Mutations in a minibinder against a plant Arf-GAP domain

The target is an Arf-GAP domain-containing protein from Mesangiospermae, possibly a single domain of it: MNEKANVSKELNAKHKKILEGLLKLPENKECADCKAKGPRWASVNLGIFICMQCSGIHRSLGVHISKVRSATLDTWLPEQVAFIQHMGNEKANNYWEAELPPNYDRVGIENFIRAKYVS

The starting design is an 89-residue minibinder: MSLEEQIESIKAMIRMVSSIMEDLLDLMKELAPLILAGIASGLTGSPEYESNRRRYNRYKKMYRFKKMAKEELEQELKEVQKALQQAQQ

Predicted structure:
Amino acid sequence: MNEKANVSKELNAKHKKILEGLLKLPENKECADCKAKGPRWASVNLGIFICMQCSGIHRSLGVHISKVRSATLDTWLPEQVAFIQHMGNEKANNYWEAELPPNYDRVGIENFIRAKYVS
Amino acid sequence: MSLEEQIESIKAMIRMVSSIMEDLLDLMKELAPLILAGIASGLTGSPEYESNRRRYNRYKKMYRFKKMAKEELEQELKEVQKALQQAQQ
Repeated sequence: MNEKANVSKELNAKHKKILEGLLKLPENKECADCKAKGPRWASVNLGIFICMQCSGIHRSLGVHISKVRSATLDTWLPEQVAFIQHMGNEKANNYWEAELPPNYDRVGIENFIRAKYVS
Repeated sequence: MSLEEQIESIKAMIRMVSSIMEDLLDLMKELAPLILAGIASGLTGSPEYESNRRRYNRYKKMYRFKKMAKEELEQELKEVQKALQQAQQ
């Protein structure tokens, strides 16, 4: 299915500008999972920004859980951009990390991510 | 973005989230009888049962996340629709 064929070059440029702005927000300056600085990938289904390493792990969760896109290289659907603008790392983690103690150790990031979204 | 454009954007997000929720519910409906059969057959420790139970719980947790997001979007829609009606008076 080629859903991206309906996104004009002008709309794509507008989306890239929106995504750049979102990445400047304090909650999105760190990967939603491992807290690495400068995430440039995203899960459009979860509405979060993640780093390259975590994005690879997310690809293994299944598309019903996480759909990975590059925030800088991929063309996004308008509703995907709107959704991540609505959600962001803080709101998503209020749900996914609701019971997580502060400063919880994230060593073994693959196991952490699987426990976070799949447990 | 105009109020009308905001309304259409929120509606599109709600449609997307609702479609995902329907898919998740369908997946859970396929797994539920397998889980129940495993319980009835005393197989709750088997690898097949545990795999089905983990998949079911995975989809259920995602469903609840999407339901929360949908409820927030529906509240935002009501607020923007009210603002538009007031602007048209």

All structures and outcomes described here are computed predictions, and none has been measured.

The site is largely helical. Binder helix 1 lays Met13, Met16 and Val17 around target Phe83, and its Leu27 meets target His64. On helix 2, Met62 and Phe65 cover a hydrophobic patch formed by target Leu46, Ile65, Met87, Ala92, Tyr95 and Trp96. Further along, binder Glu72 and Glu76 hydrogen-bond to target His86, and Glu72 forms a salt bridge with target Lys91.

The first design carries M62H in helix 2, where methionine rests against target Leu46, Ile65 and Trp96. It is predicted to bind more tightly than the start and becomes the best design so far. His62 gives up Leu46 but reaches target Tyr117 and hydrogen-bonds to its backbone. Elsewhere, binder Met16 gains contact with target Gln80, binder Arg58 bonds to the backbone of target Val118, and binder Lys61 loses its bond to the backbone of target Lys116. The benefit may come from this wider rearrangement as much as from histidine itself.

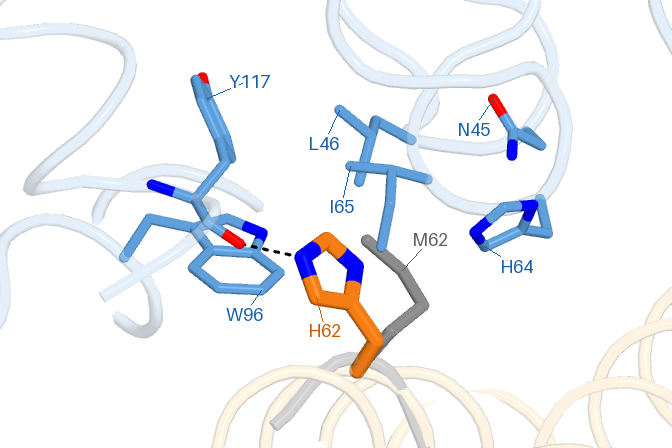
M62H, with the old side chain in gray, the new one in orange, and target residues including Leu46, Ile65, Trp96 and Tyr117 in blue. Dashes in these pictures mark polar contacts in a single prediction; the text goes by what most predictions agree on, which may be fewer bonds.

On that background, R58A replaces a helix 2 arginine that contacts target Ile65 and Val118 and bonds to the Val118 backbone. The mutation is expected to enhance affinity, making R58A/M62H the best design so far. Ala58 retains only the packing against Val118, so the contacts do not explain the gain. Alanine may help by favoring the helix and avoiding the cost of confining a flexible, charged side chain beside nonpolar residues.

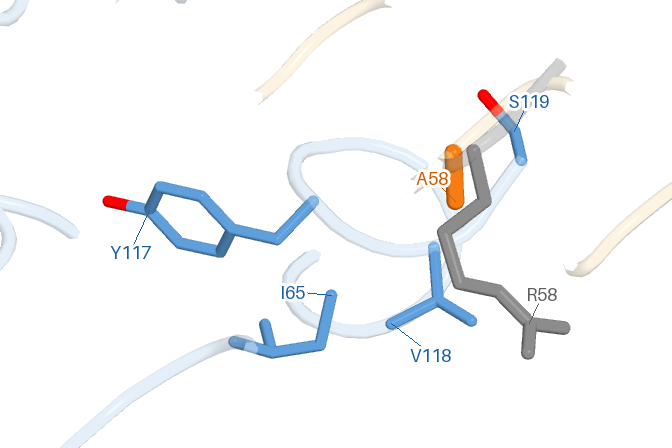
R58A beside target Ile65, Tyr117, Val118 and Ser119.

S18T alters a helix 1 serine that has no lasting contact with the target. Predicted affinity is about the same as for R58A/M62H, and the mutation is not kept. Threonine also stays clear of the target, so its extra methyl group probably has nothing to engage.

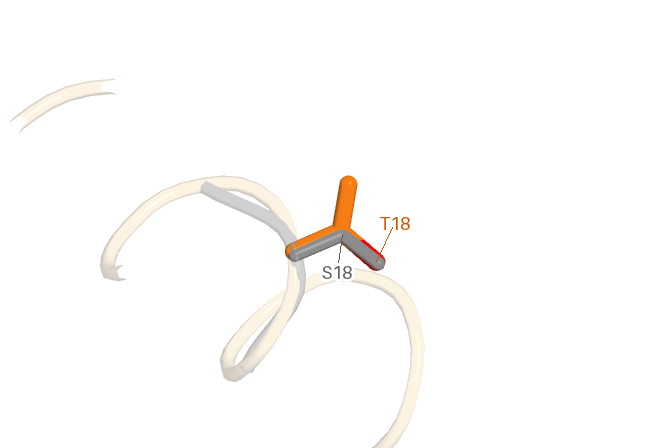
S18T, with no target residue near enough to show.

R64K exchanges one positive residue for another in helix 2, where the arginine only grazes target Tyr95. The design is equivalent by the score, so Arg64 stays. Lysine makes a similarly faint contact, suggesting that the guanidinium group has no special role here.

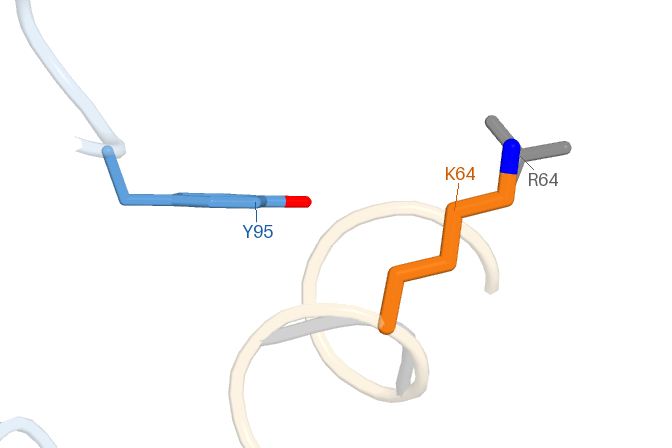
R64K next to target Tyr95.

S51H places an imidazole ring on helix 2 where serine does not engage the target. No appreciable change in affinity is expected, and serine is retained. His51 finds no steady partner either, apparently lying outside the interface.

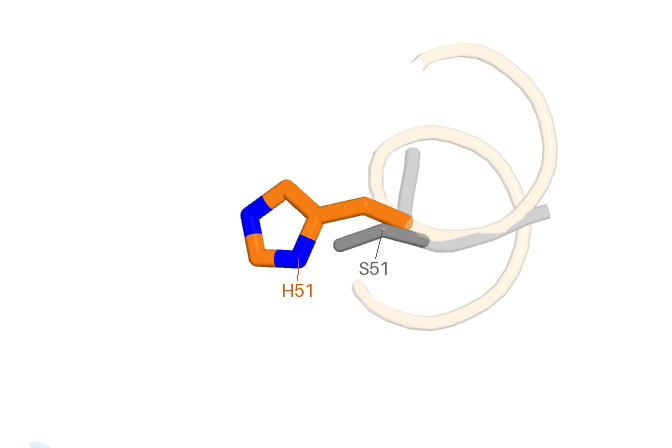
S51H, with no target residue in drawing range.

A12G removes the methyl group of a helix 1 alanine that brushes target Glu79. The design is predicted to bind about as tightly as the best design so far and is set aside. Gly12 remains in marginal contact with Glu79. Glycine usually destabilizes helices, but any such cost seems small here.

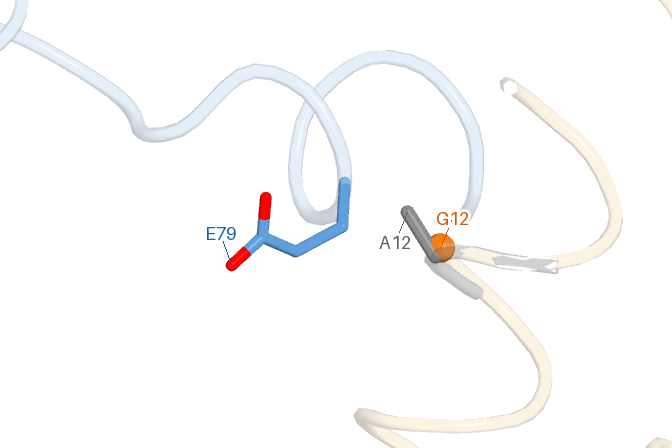
A12G near target Glu79.

Q85K adds a positive charge near the end of helix 2, where glutamine has no stable target partner. Computed affinity hardly moves, and Gln85 remains. The lysine forms no persistent contact, so its charge is probably too remote to matter.

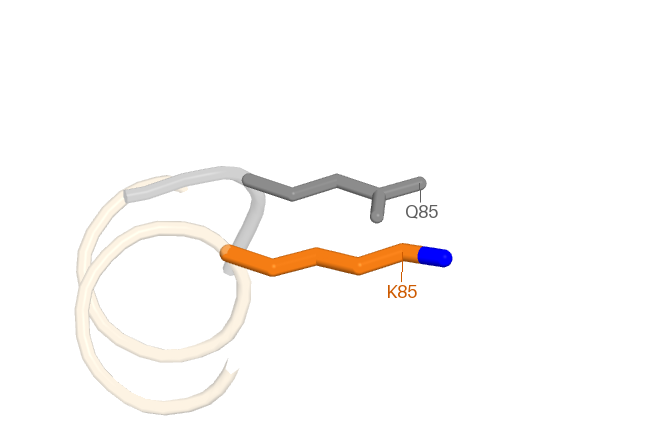
Q85K, with no target residue close enough to appear.

F65Y adds a hydroxyl to the helix 2 ring seated among target Leu46, Met87, Ala92, Tyr95 and Trp96. By the score this design is level with the best design so far, which keeps Phe65. Tyrosine preserves all of that packing and adds a hydrogen bond to the Leu46 backbone. The bond may only repay the cost of taking the hydroxyl out of water.

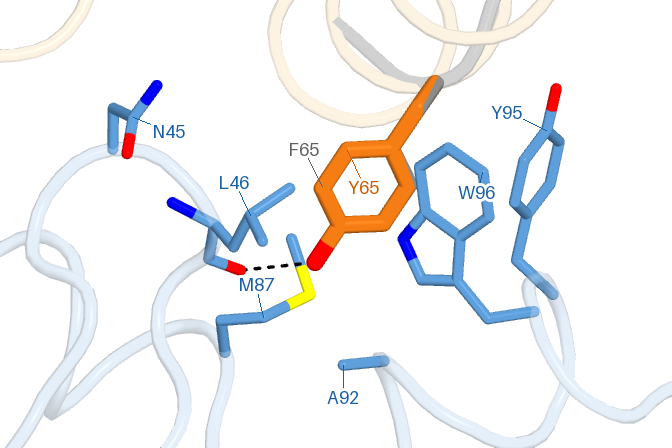
F65Y among target Leu46, Met87, Ala92, Tyr95 and Trp96.

K61Q neutralizes a helix 2 lysine that lies against target Trp96 and hydrogen-bonds through its own backbone to target Tyr95. The mutation is expected to leave affinity essentially unchanged and is not adopted. Gln61 maintains both interactions and adds a side-chain bond to Tyr95. The features the two residues share likely matter more than the charge or the extra bond.

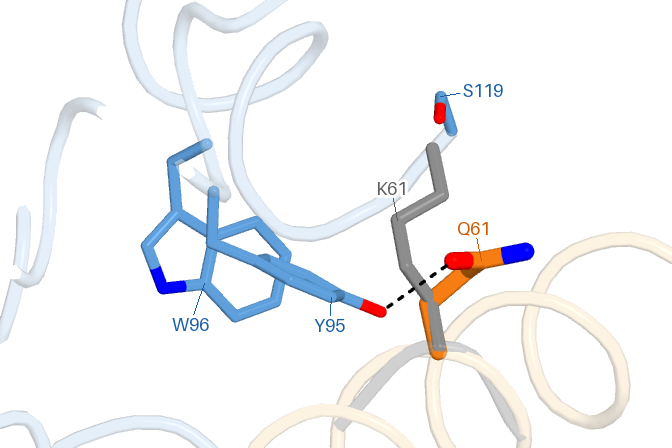
K61Q with target Tyr95, Trp96 and Ser119.

R54F substitutes an aromatic ring for a helix 2 arginine that leans on target Val118. Predicted binding is comparable, and Arg54 is left in place. Phe54 only skims Val118, so it probably buries too little surface to profit from being hydrophobic.

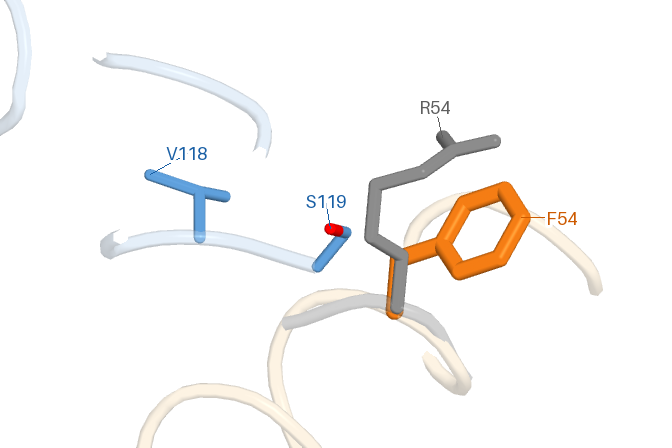
R54F beside target Val118 and Ser119.

H62V revisits the histidine that touches target Ile65, Trp96 and Tyr117 and bonds to the Tyr117 backbone. The design is neither superior nor inferior by the score, and His62 stays. Valine loses Tyr117 but holds Ile65 and Trp96, while binder Leu24 and Ala58 pick up target His64 and Ile65, respectively. Either this packing compensates, or the Tyr117 bond contributes little.

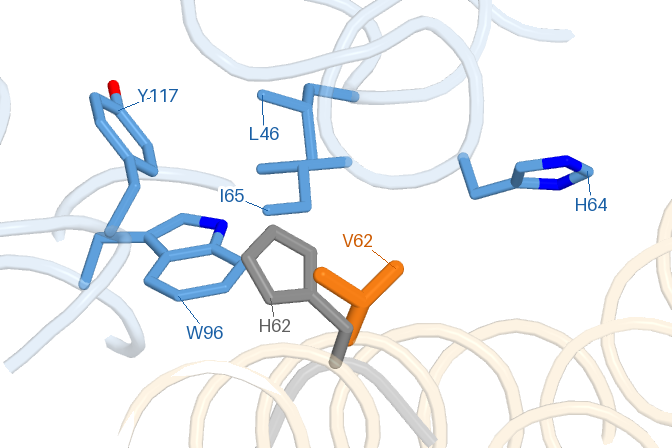
H62V amid target Leu46, His64, Ile65, Trp96 and Tyr117.

H62M replaces the same histidine, bonded to target Tyr117, with the original methionine, now alongside binder Ala58. Affinity is predicted to be much the same, so R58A/M62H remains the best design so far. Met62 again contacts target Leu46, Ile65 and Trp96, while packing is lost between binder Met16 and target Gln80 and between binder Lys66 and target Asn45. The earlier advantage of histidine may therefore have depended on Arg58, and the two retained mutations do not appear simply additive.

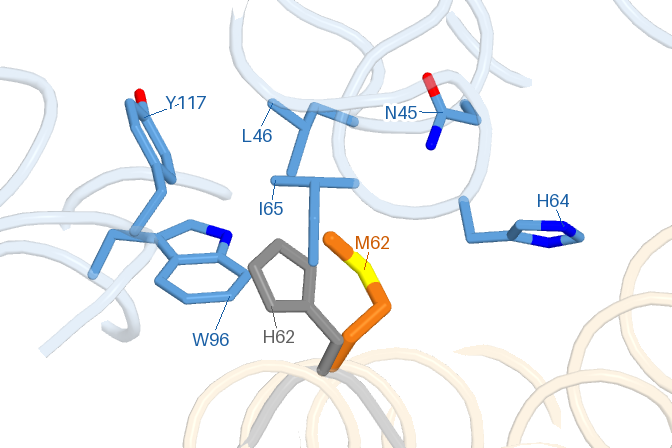
H62M with target Asn45, Leu46, Ile65, Trp96 and Tyr117.

E76D shortens the helix 2 glutamate that hydrogen-bonds to target His86. The expected effect on affinity is negligible, and glutamate is kept. Asp76 loses the bond and scarcely reaches His86. The loss may be tolerable because binder Glu72 also bonds to that histidine.

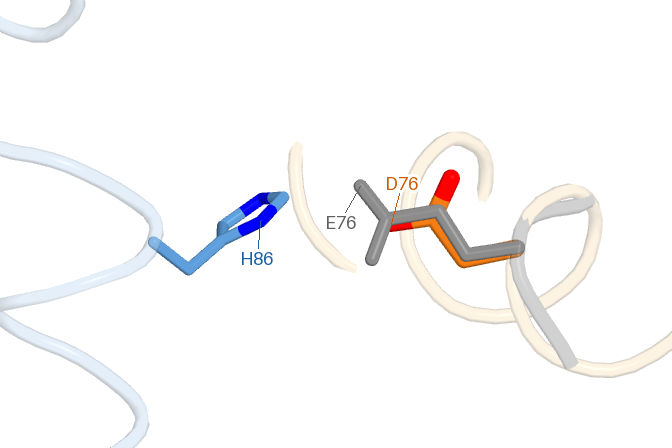
E76D facing target His86.

L73S puts a small polar residue in place of a helix 2 leucine that rests on target His86. This design is predicted to bind with similar strength and is not carried forward. Ser73 has little contact with His86, but binder Met13 now touches it, and binder Lys66 shifts its packing from target Asn45 to target Phe83. These adjustments may offset the missing leucine.

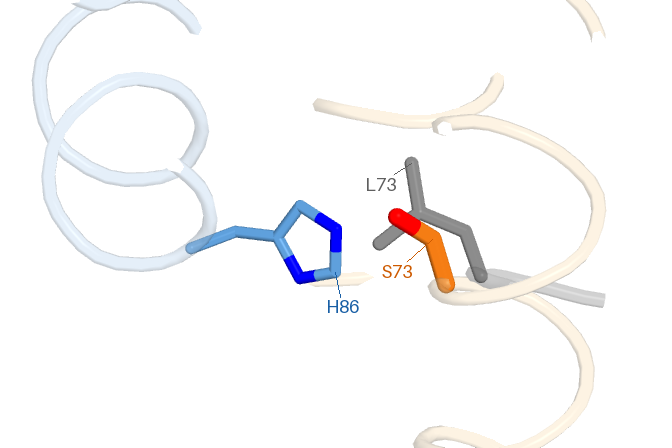
L73S next to target His86.

M13R introduces a charge into helix 1, where methionine sits against target Ala82 and Phe83. The design is predicted to bind far more weakly, and Met13 is retained. Arg13 keeps Ala82 but loses Phe83, and binder Met16 loses target Gln80. The likely cause is that a strongly hydrated guanidinium group cannot replace methionine as a nonpolar cover for the phenyl ring.

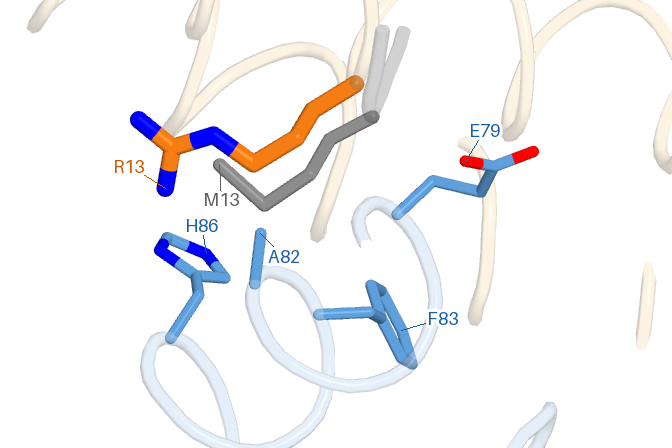
M13R among target Glu79, Ala82, Phe83 and His86.

A12Q lengthens the helix 1 alanine that lightly touches target Glu79. Modelled affinity is practically unaltered, and alanine stays. Gln12 makes only glancing contact with target Pro78 and Glu79. Together with A12G, this suggests a rim position with little preference for size.

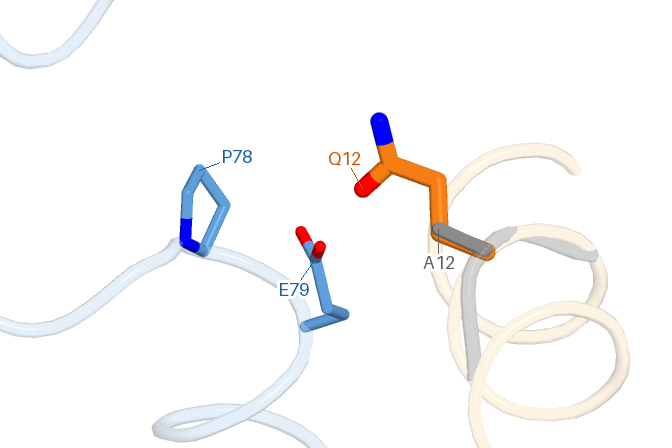
A12Q near target Pro78 and Glu79.

The best design overall is R58A/M62H, which is far superior to the start by the score and has a confidently predicted interface. Its sequence is: MSLEEQIESIKAMIRMVSSIMEDLLDLMKELAPLILAGIASGLTGSPEYESNRRRYNAYKKHYRFKKMAKEELEQELKEVQKALQQAQQ

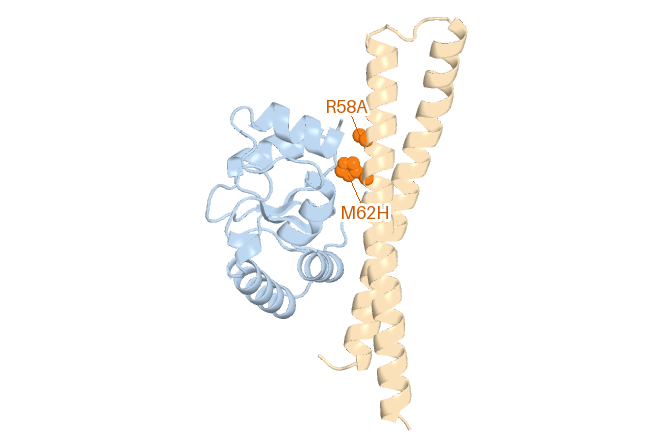
The final complex, with the target in pale blue, the binder in pale orange, and the side chains changed by R58A/M62H as orange spheres.

The predictions favor a binder that covers two hydrophobic areas of this target. Target Phe83 is enclosed by binder Met13, Met16, Val17 and Ala69. Position 13 appears to need a nonpolar side chain, and arginine there is the clearest thing to avoid. Around target Leu46, Tyr95 and Trp96, phenylalanine and tyrosine serve equally at binder position 65. Alanine is preferred to arginine at position 58, and with it in place, position 62 accepts histidine, methionine or valine, all of which contact target Ile65 and Trp96.

The modelled interface also retains binder Tyr59 against target Ile65, binder Lys66 bonded to target Asn45, and binder Glu72 paired with target His86 and Lys91, although these positions are untested. Binder positions 12, 54, 61, 64, 73 and 76 tolerate the substitutions tried. Neither extra hydrogen bonds at 61 and 65 nor changes away from the interface bring a predicted gain.